Interviewer: The target is a cyanobacterial DUF2996 domain-containing protein.

Target sequence: MSETPETAAKRPVKEKAPALEDLPFAEFVGQHFVPKLGTALQEAGATDAVVELQDLAVQGRWGSYRFAVYFAKPELNAQKAFACGPRDRTLGTLEPFLIDERKITLDLLVFGVVQRLNAQKWLTIN

Starting minibinder: PSEEEEEEEEEFLREMMLLYRKIIDDARREGYNDEEIEELARLAIRFFERMYRHFLRRRRRRRQ

The predicted pose of the binder on its target:
């Protein structure tokens, strides 16, 4: 944050901290979405869950199950798909994921995955 | 349809192709054979139909 004489007419730099969602895609997903999703899955009963980012897919595996969230572009607002199924068979579902949301947040992404996995009855939550 | 609407639809279709490619690339990495890829492709058709209906609905609302 700085002000130079050449830009003297420029107002002071805005002090509002950027949201996590403003980070570059790989950084946001790799450092925030993946770890928080892993924690949320473990708390929901998938204690051996492994979540990772591979290219533009956030993938999770635990026990004999798996899911993926696919992004069309390295942007949170890009078109997204959710897929899930048993690890040893073809994916059983493929559906739109958060495509009607104006603001994509970390919490919405995590909750959206967990909620969909609950609807498929693959998580043991109380 | 206007020229702007045609460009929006082209962009939408491009994003759908990118998604499809990612899904197929991921399936190949997971070891899907050709039969399993074909099954996944059939599932993707239903997915794209839902996405397209949503796209058209959103465009109509924004034009009002």

Designer: All structures and binding outcomes here are predictions; none of these binders has been made or tested.

Interviewer: What does Y32K do to the binder?

Designer: It ties with the starting design by the score, so the start remains the running best. In the binder's loop, Y32 hydrogen-bonds to target R66 and the L91 backbone and rests against T90. Lysine bonds only to the R89 backbone, but binder E30 gains a salt bridge with R66, which may compensate.

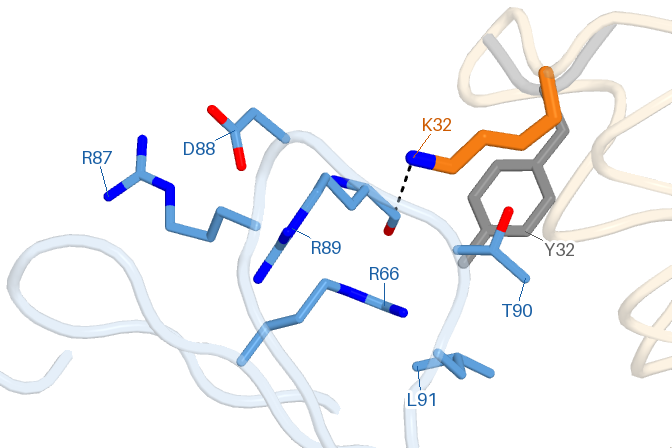
Y32K near target R66, R89, T90 and L91, with the old side chain gray, the new one orange and target residues blue. In every panel, a dashed line is a polar contact in that particular model; only those that persist from model to model count as bonds in the text.

Interviewer: And E11D/F12Y/I23L, in the first helix?

Designer: By the score, that is far inferior. The shorter aspartate loses the salt bridge to target K73, and position 12 still only grazes Q79. Isoleucine 23 meets both Y70 and L94, whereas leucine keeps only Y70. Binder L40 gains contact with target L91, but the losses seem to outweigh it.

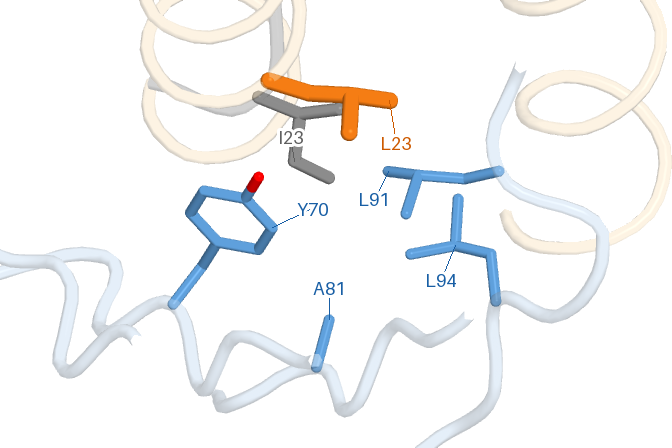
I23L with target Y70, A81, L91 and L94.

Interviewer: How about F12S/Y32Q/L43F?

Designer: This variant is also far inferior. Glutamine keeps target T90 but loses the tyrosine's hydrogen bonds. In the second helix, L43 lies against target T93 and L94, while the bulkier phenylalanine just brushes G92. Serine still grazes target Q79, which binder M16 lets go. No single mutation can be blamed.

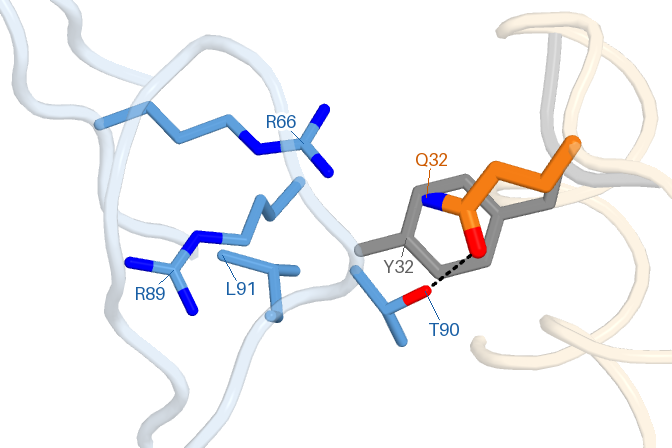
Y32Q with target R66, R89, T90 and L91.

Interviewer: What happens with L19A alone?

Designer: The score puts it far below the running best, and its placement on the target becomes uncertain. Leucine reaches from the first helix to target Y70, F71, A72 and Q79. A methyl group probably cannot fill that largely hydrophobic patch, which suggests L19 is an anchor.

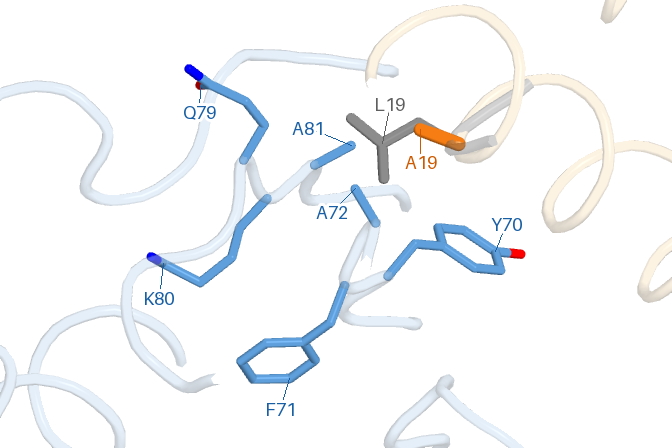
L19A overlaid on the running best's pose, with target Y70, F71, A72 and Q79.

Interviewer: And R29Q?

Designer: The score is essentially unchanged. Arginine only skims target Q54 and Q59, and glutamine skims Q54, so there is apparently little to lose.

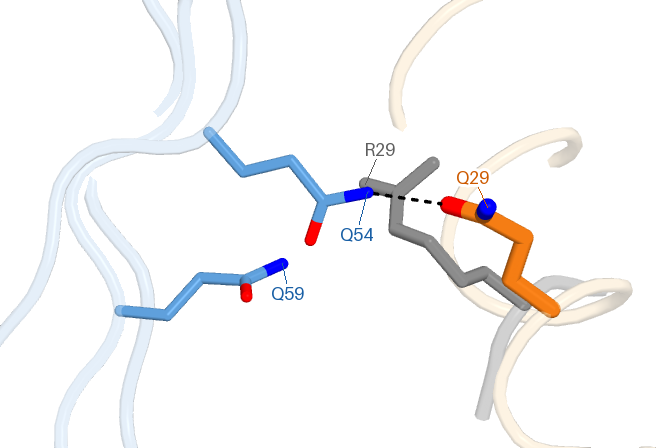
R29Q with target Q54 and Q59.

Interviewer: What about E30D, next door?

Designer: Another tie. Glutamate has only marginal contact with target Q59 and R66. Aspartate forms a salt bridge with R66, yet that brings no predicted advantage, and it is not kept.

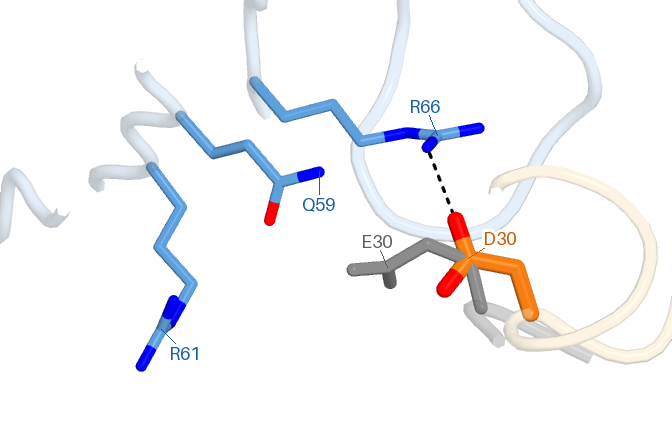
E30D with target Q59, R61 and R66.

Interviewer: And E30Q?

Designer: That is superior by the score and becomes the running best. The neutral amide hydrogen-bonds to target Q59, and binder L19 gains contact with target A81. Unlike either acid, glutamine can donate as well as accept hydrogen bonds, which may suit this polar edge.

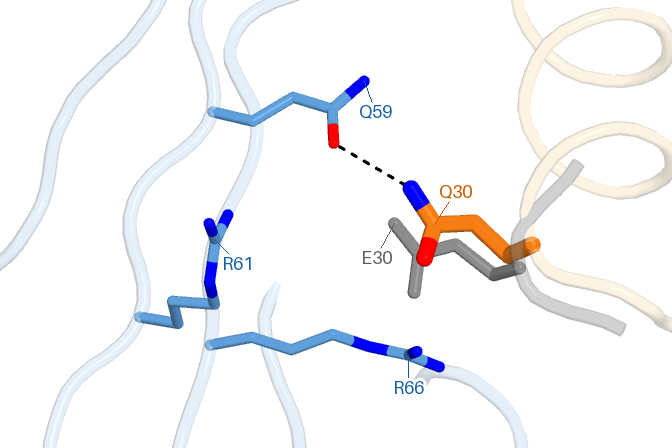
E30Q with target Q59, R61 and R66.

Interviewer: What does the same exchange do at E36Q?

Designer: It comes out level with the running best and is dropped. Glutamate, in the second helix, rests against target T90, while glutamine only brushes R89 and T90. That contact seems dispensable.

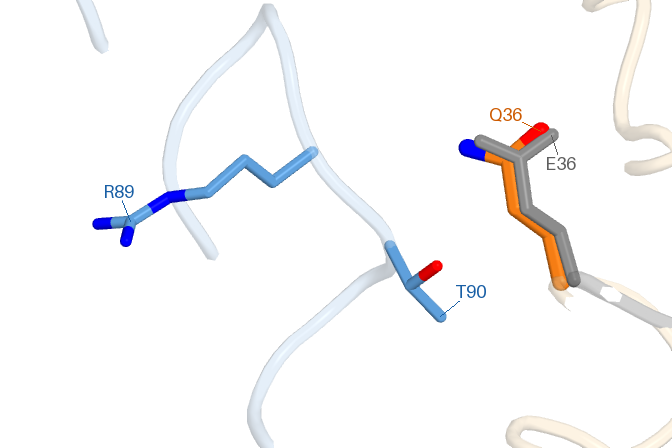
E36Q with target R89 and T90.

Interviewer: How does E15T/L18I/F47Y fare?

Designer: It is far inferior by the score. Threonine still touches target Q79 but loses the glutamate's bond to that backbone and its salt bridge with K73. Isoleucine gives up K73 and only grazes A72, and binder L19 loses target Q79, K80 and A81. Two beta-branched residues may fit this stretch of helix poorly. Tyrosine keeps the phenylalanine's contacts with target A81, L94, E95 and P96, adding a bond to the K80 backbone.

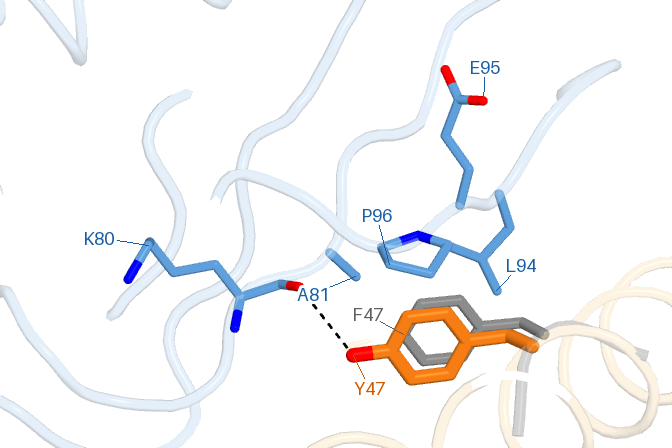
F47Y with target K80, A81, L94, E95 and P96.

Interviewer: And Y32A/L43A/F47Y?

Designer: Inferior, though by less. The alanines give up the hydrogen bonds of binder Y32 and most of the contact with target T90, T93 and L94. Tyrosine 47 again bonds to the K80 backbone. The lost packing is a plausible cause, but F47Y never appears alone, so its own effect is unknown.

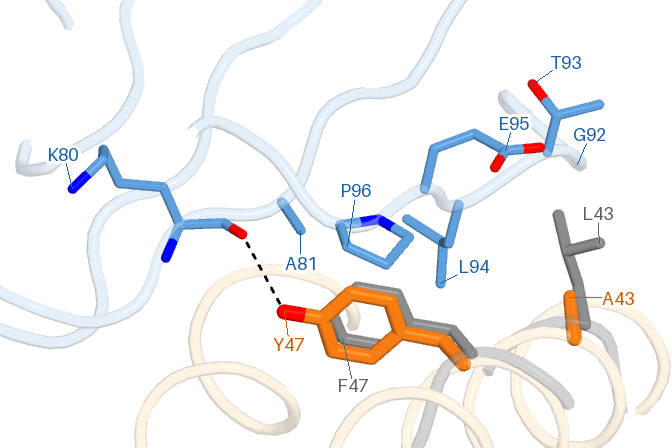
F47Y and L43A with target K80, A81 and G92 through P96.

Interviewer: What about E11Q?

Designer: The score hardly moves. The salt bridge with target K73 disappears, and binder L19 loses target K80. Losing that bridge is therefore unlikely to explain E11D/F12Y/I23L by itself.

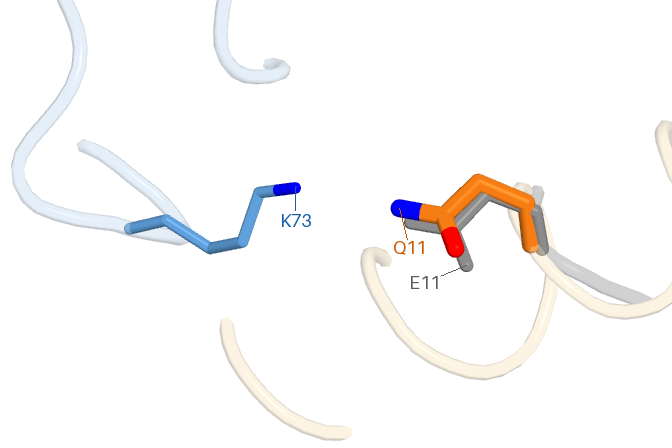
E11Q with target K73.

Interviewer: And L13F/R50E/R59M?

Designer: It matches the running best, so none of it carries forward. Binder positions 13 and 59 make no lasting contact, before or after. Position 50 lies against target P96 with either charge, suggesting that its carbon chain provides the contact.

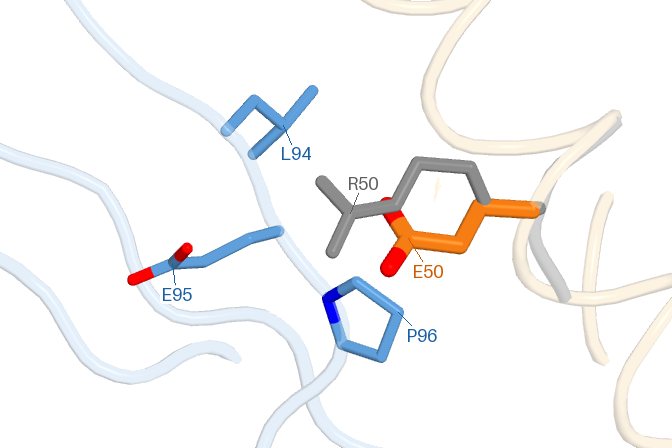
R50E with target L94, E95 and P96.

Interviewer: What comes of E15Q/K22L/R59M?

Designer: This variant is superior by the score, and all three mutations join the running best. Glutamine 15 gives up the salt bridge with target K73 but keeps the Q79 backbone bond and touches A72, K73 and Q79. Leucine 22 loses the lysine's bridge to target D55, stays against D55 and L56, and adds Y70, a good partner for a nonpolar side chain. Binder F12 settles against target Q79, while L18 loses target K73 and L19 loses K80 and A81. Methionine 59 stays off the target, so positions 15 and 22 are the likelier contributors, though neither is isolated.

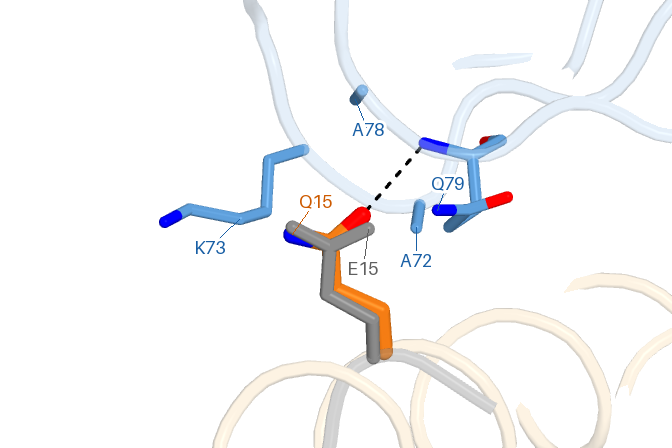
E15Q with target A72, K73, A78 and Q79.

Interviewer: And D26S/R29F/R62K?

Designer: No real change by the score. Aspartate 26 hydrogen-bonds to target Q59 and Y70 and pairs with R66, while serine makes only glancing contacts. Position 29 meets Q54 either way, and 62 stays clear. Binder Y32 gains a bond to target R66, but the contacts don't fully explain why so much loss is tolerated.

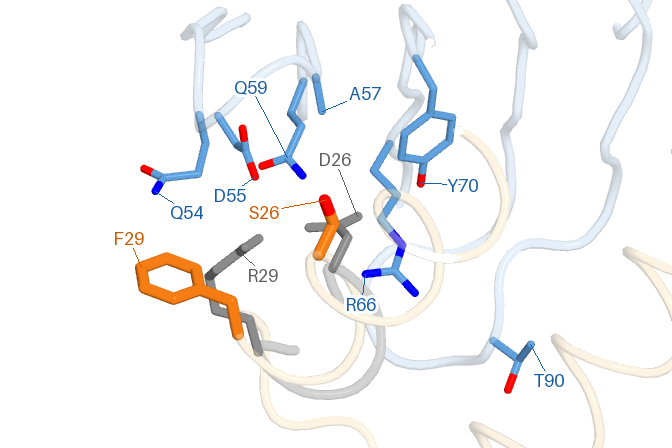
D26S and R29F with target Q54, Q59, R66 and Y70.

Interviewer: What does R58K do?

Designer: It is on a par with the running best. Arginine, late in the second helix, just brushes target I99, and lysine loses even that. Binder E39 and H54 pick up target T90 and D100 respectively, with no net predicted benefit.

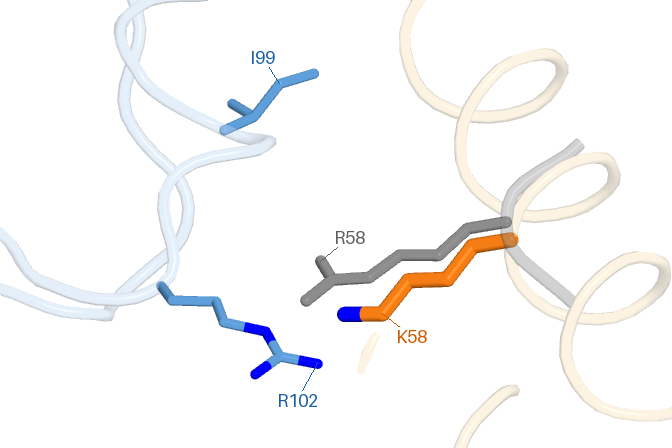
R58K with target I99 and R102.

Interviewer: How about Y32L?

Designer: The two are even by the score, and tyrosine stays. Here it hydrogen-bonds to target T90 and the backbone of T90 and L91. Leucine simply rests against T90, joined by binder E39 and L40. As with lysine, other contacts may make up for the lost bonds.

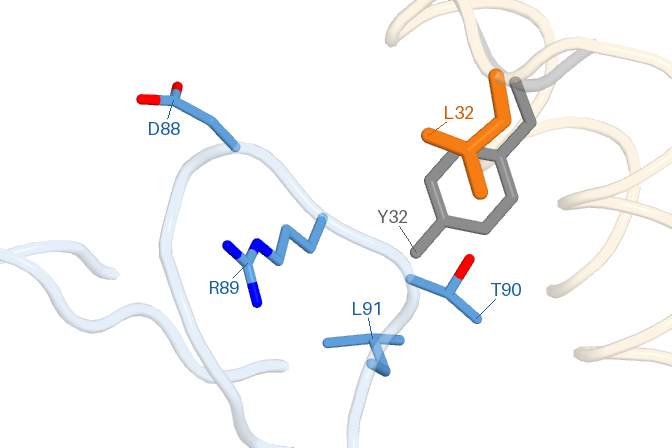
Y32L with target D88, R89, T90 and L91.

Interviewer: And E36Q on the current running best?

Designer: Again a tie. Glutamate now has no lasting contact, and glutamine only grazes target T90, so the position looks peripheral.

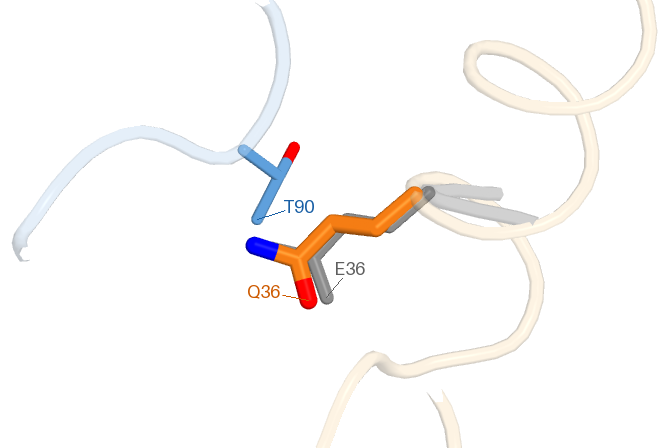
E36Q with target T90.

Interviewer: What about Q15D/M16F/E39K?

Designer: The score ranks it far inferior. Aspartate restores a salt bridge with target K73 but loses the Q79 backbone bond, perhaps because it is too short. Phenylalanine loses the methionine's contact with Q79. Lysine 39, where glutamate stood clear, brushes T90, and binder H54 gains a bond to target D100. A weaker hold around Q79 is a likely cause, though the mutations cannot be separated.

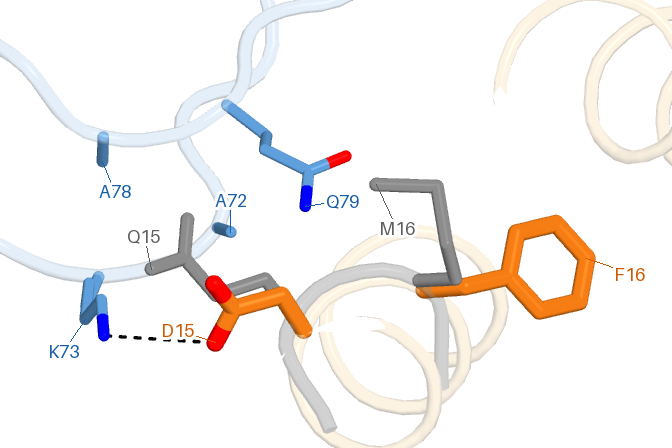
Q15D and M16F with target A72, K73, A78 and Q79.

Interviewer: Which design is best overall?

Designer: The one carrying E15Q/K22L/E30Q/R59M. It is far superior to the start by the score, and its interface is predicted with confidence.

Final sequence: PSEEEEEEEEEFLRQMMLLYRLIIDDARRQGYNDEEIEELARLAIRFFERMYRHFLRRMRRRRQ

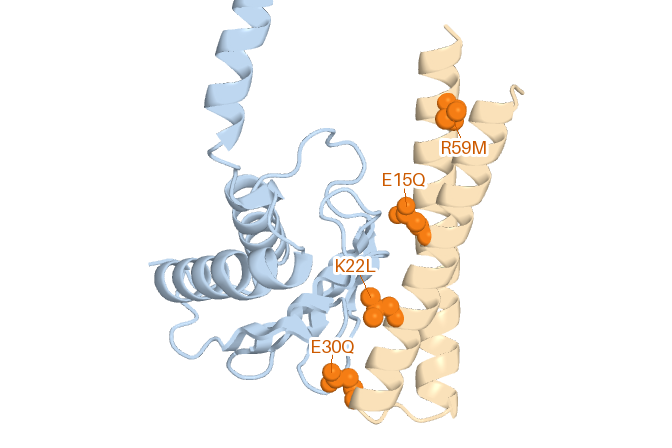
The final complex, with the target pale blue, the binder pale orange and side chains that differ from the start as orange spheres.

Interviewer: So what does this target want from a binder?

Designer: The predictions favor a hydrophobic face across both helices. Binder L19, the clearest anchor, covers target Y70, F71, A72 and Q79. Leucine at 22 meets target L56 and Y70, and isoleucine at 23 spans Y70 and L94. From the second helix, binder F47, M51 and H54 cover the patch formed by target A81, L94, P96 and I99.

Around that core, they favor glutamine at binder position 15, long enough to bond to the target's Q79 backbone, with methionine beside it at 16. At 30 they prefer glutamine to either acid, near target Q59 and R66. Binder positions 11, 29, 36 and 58 tolerate the mutations tried alone, and 32 accepts lysine or leucine.

The predictions argue against shrinking L19. More tentatively, since these come in combinations, they discourage short side chains at 15 and replacing M16, I23 or L43. Adding a salt bridge is no guarantee of better predicted binding here.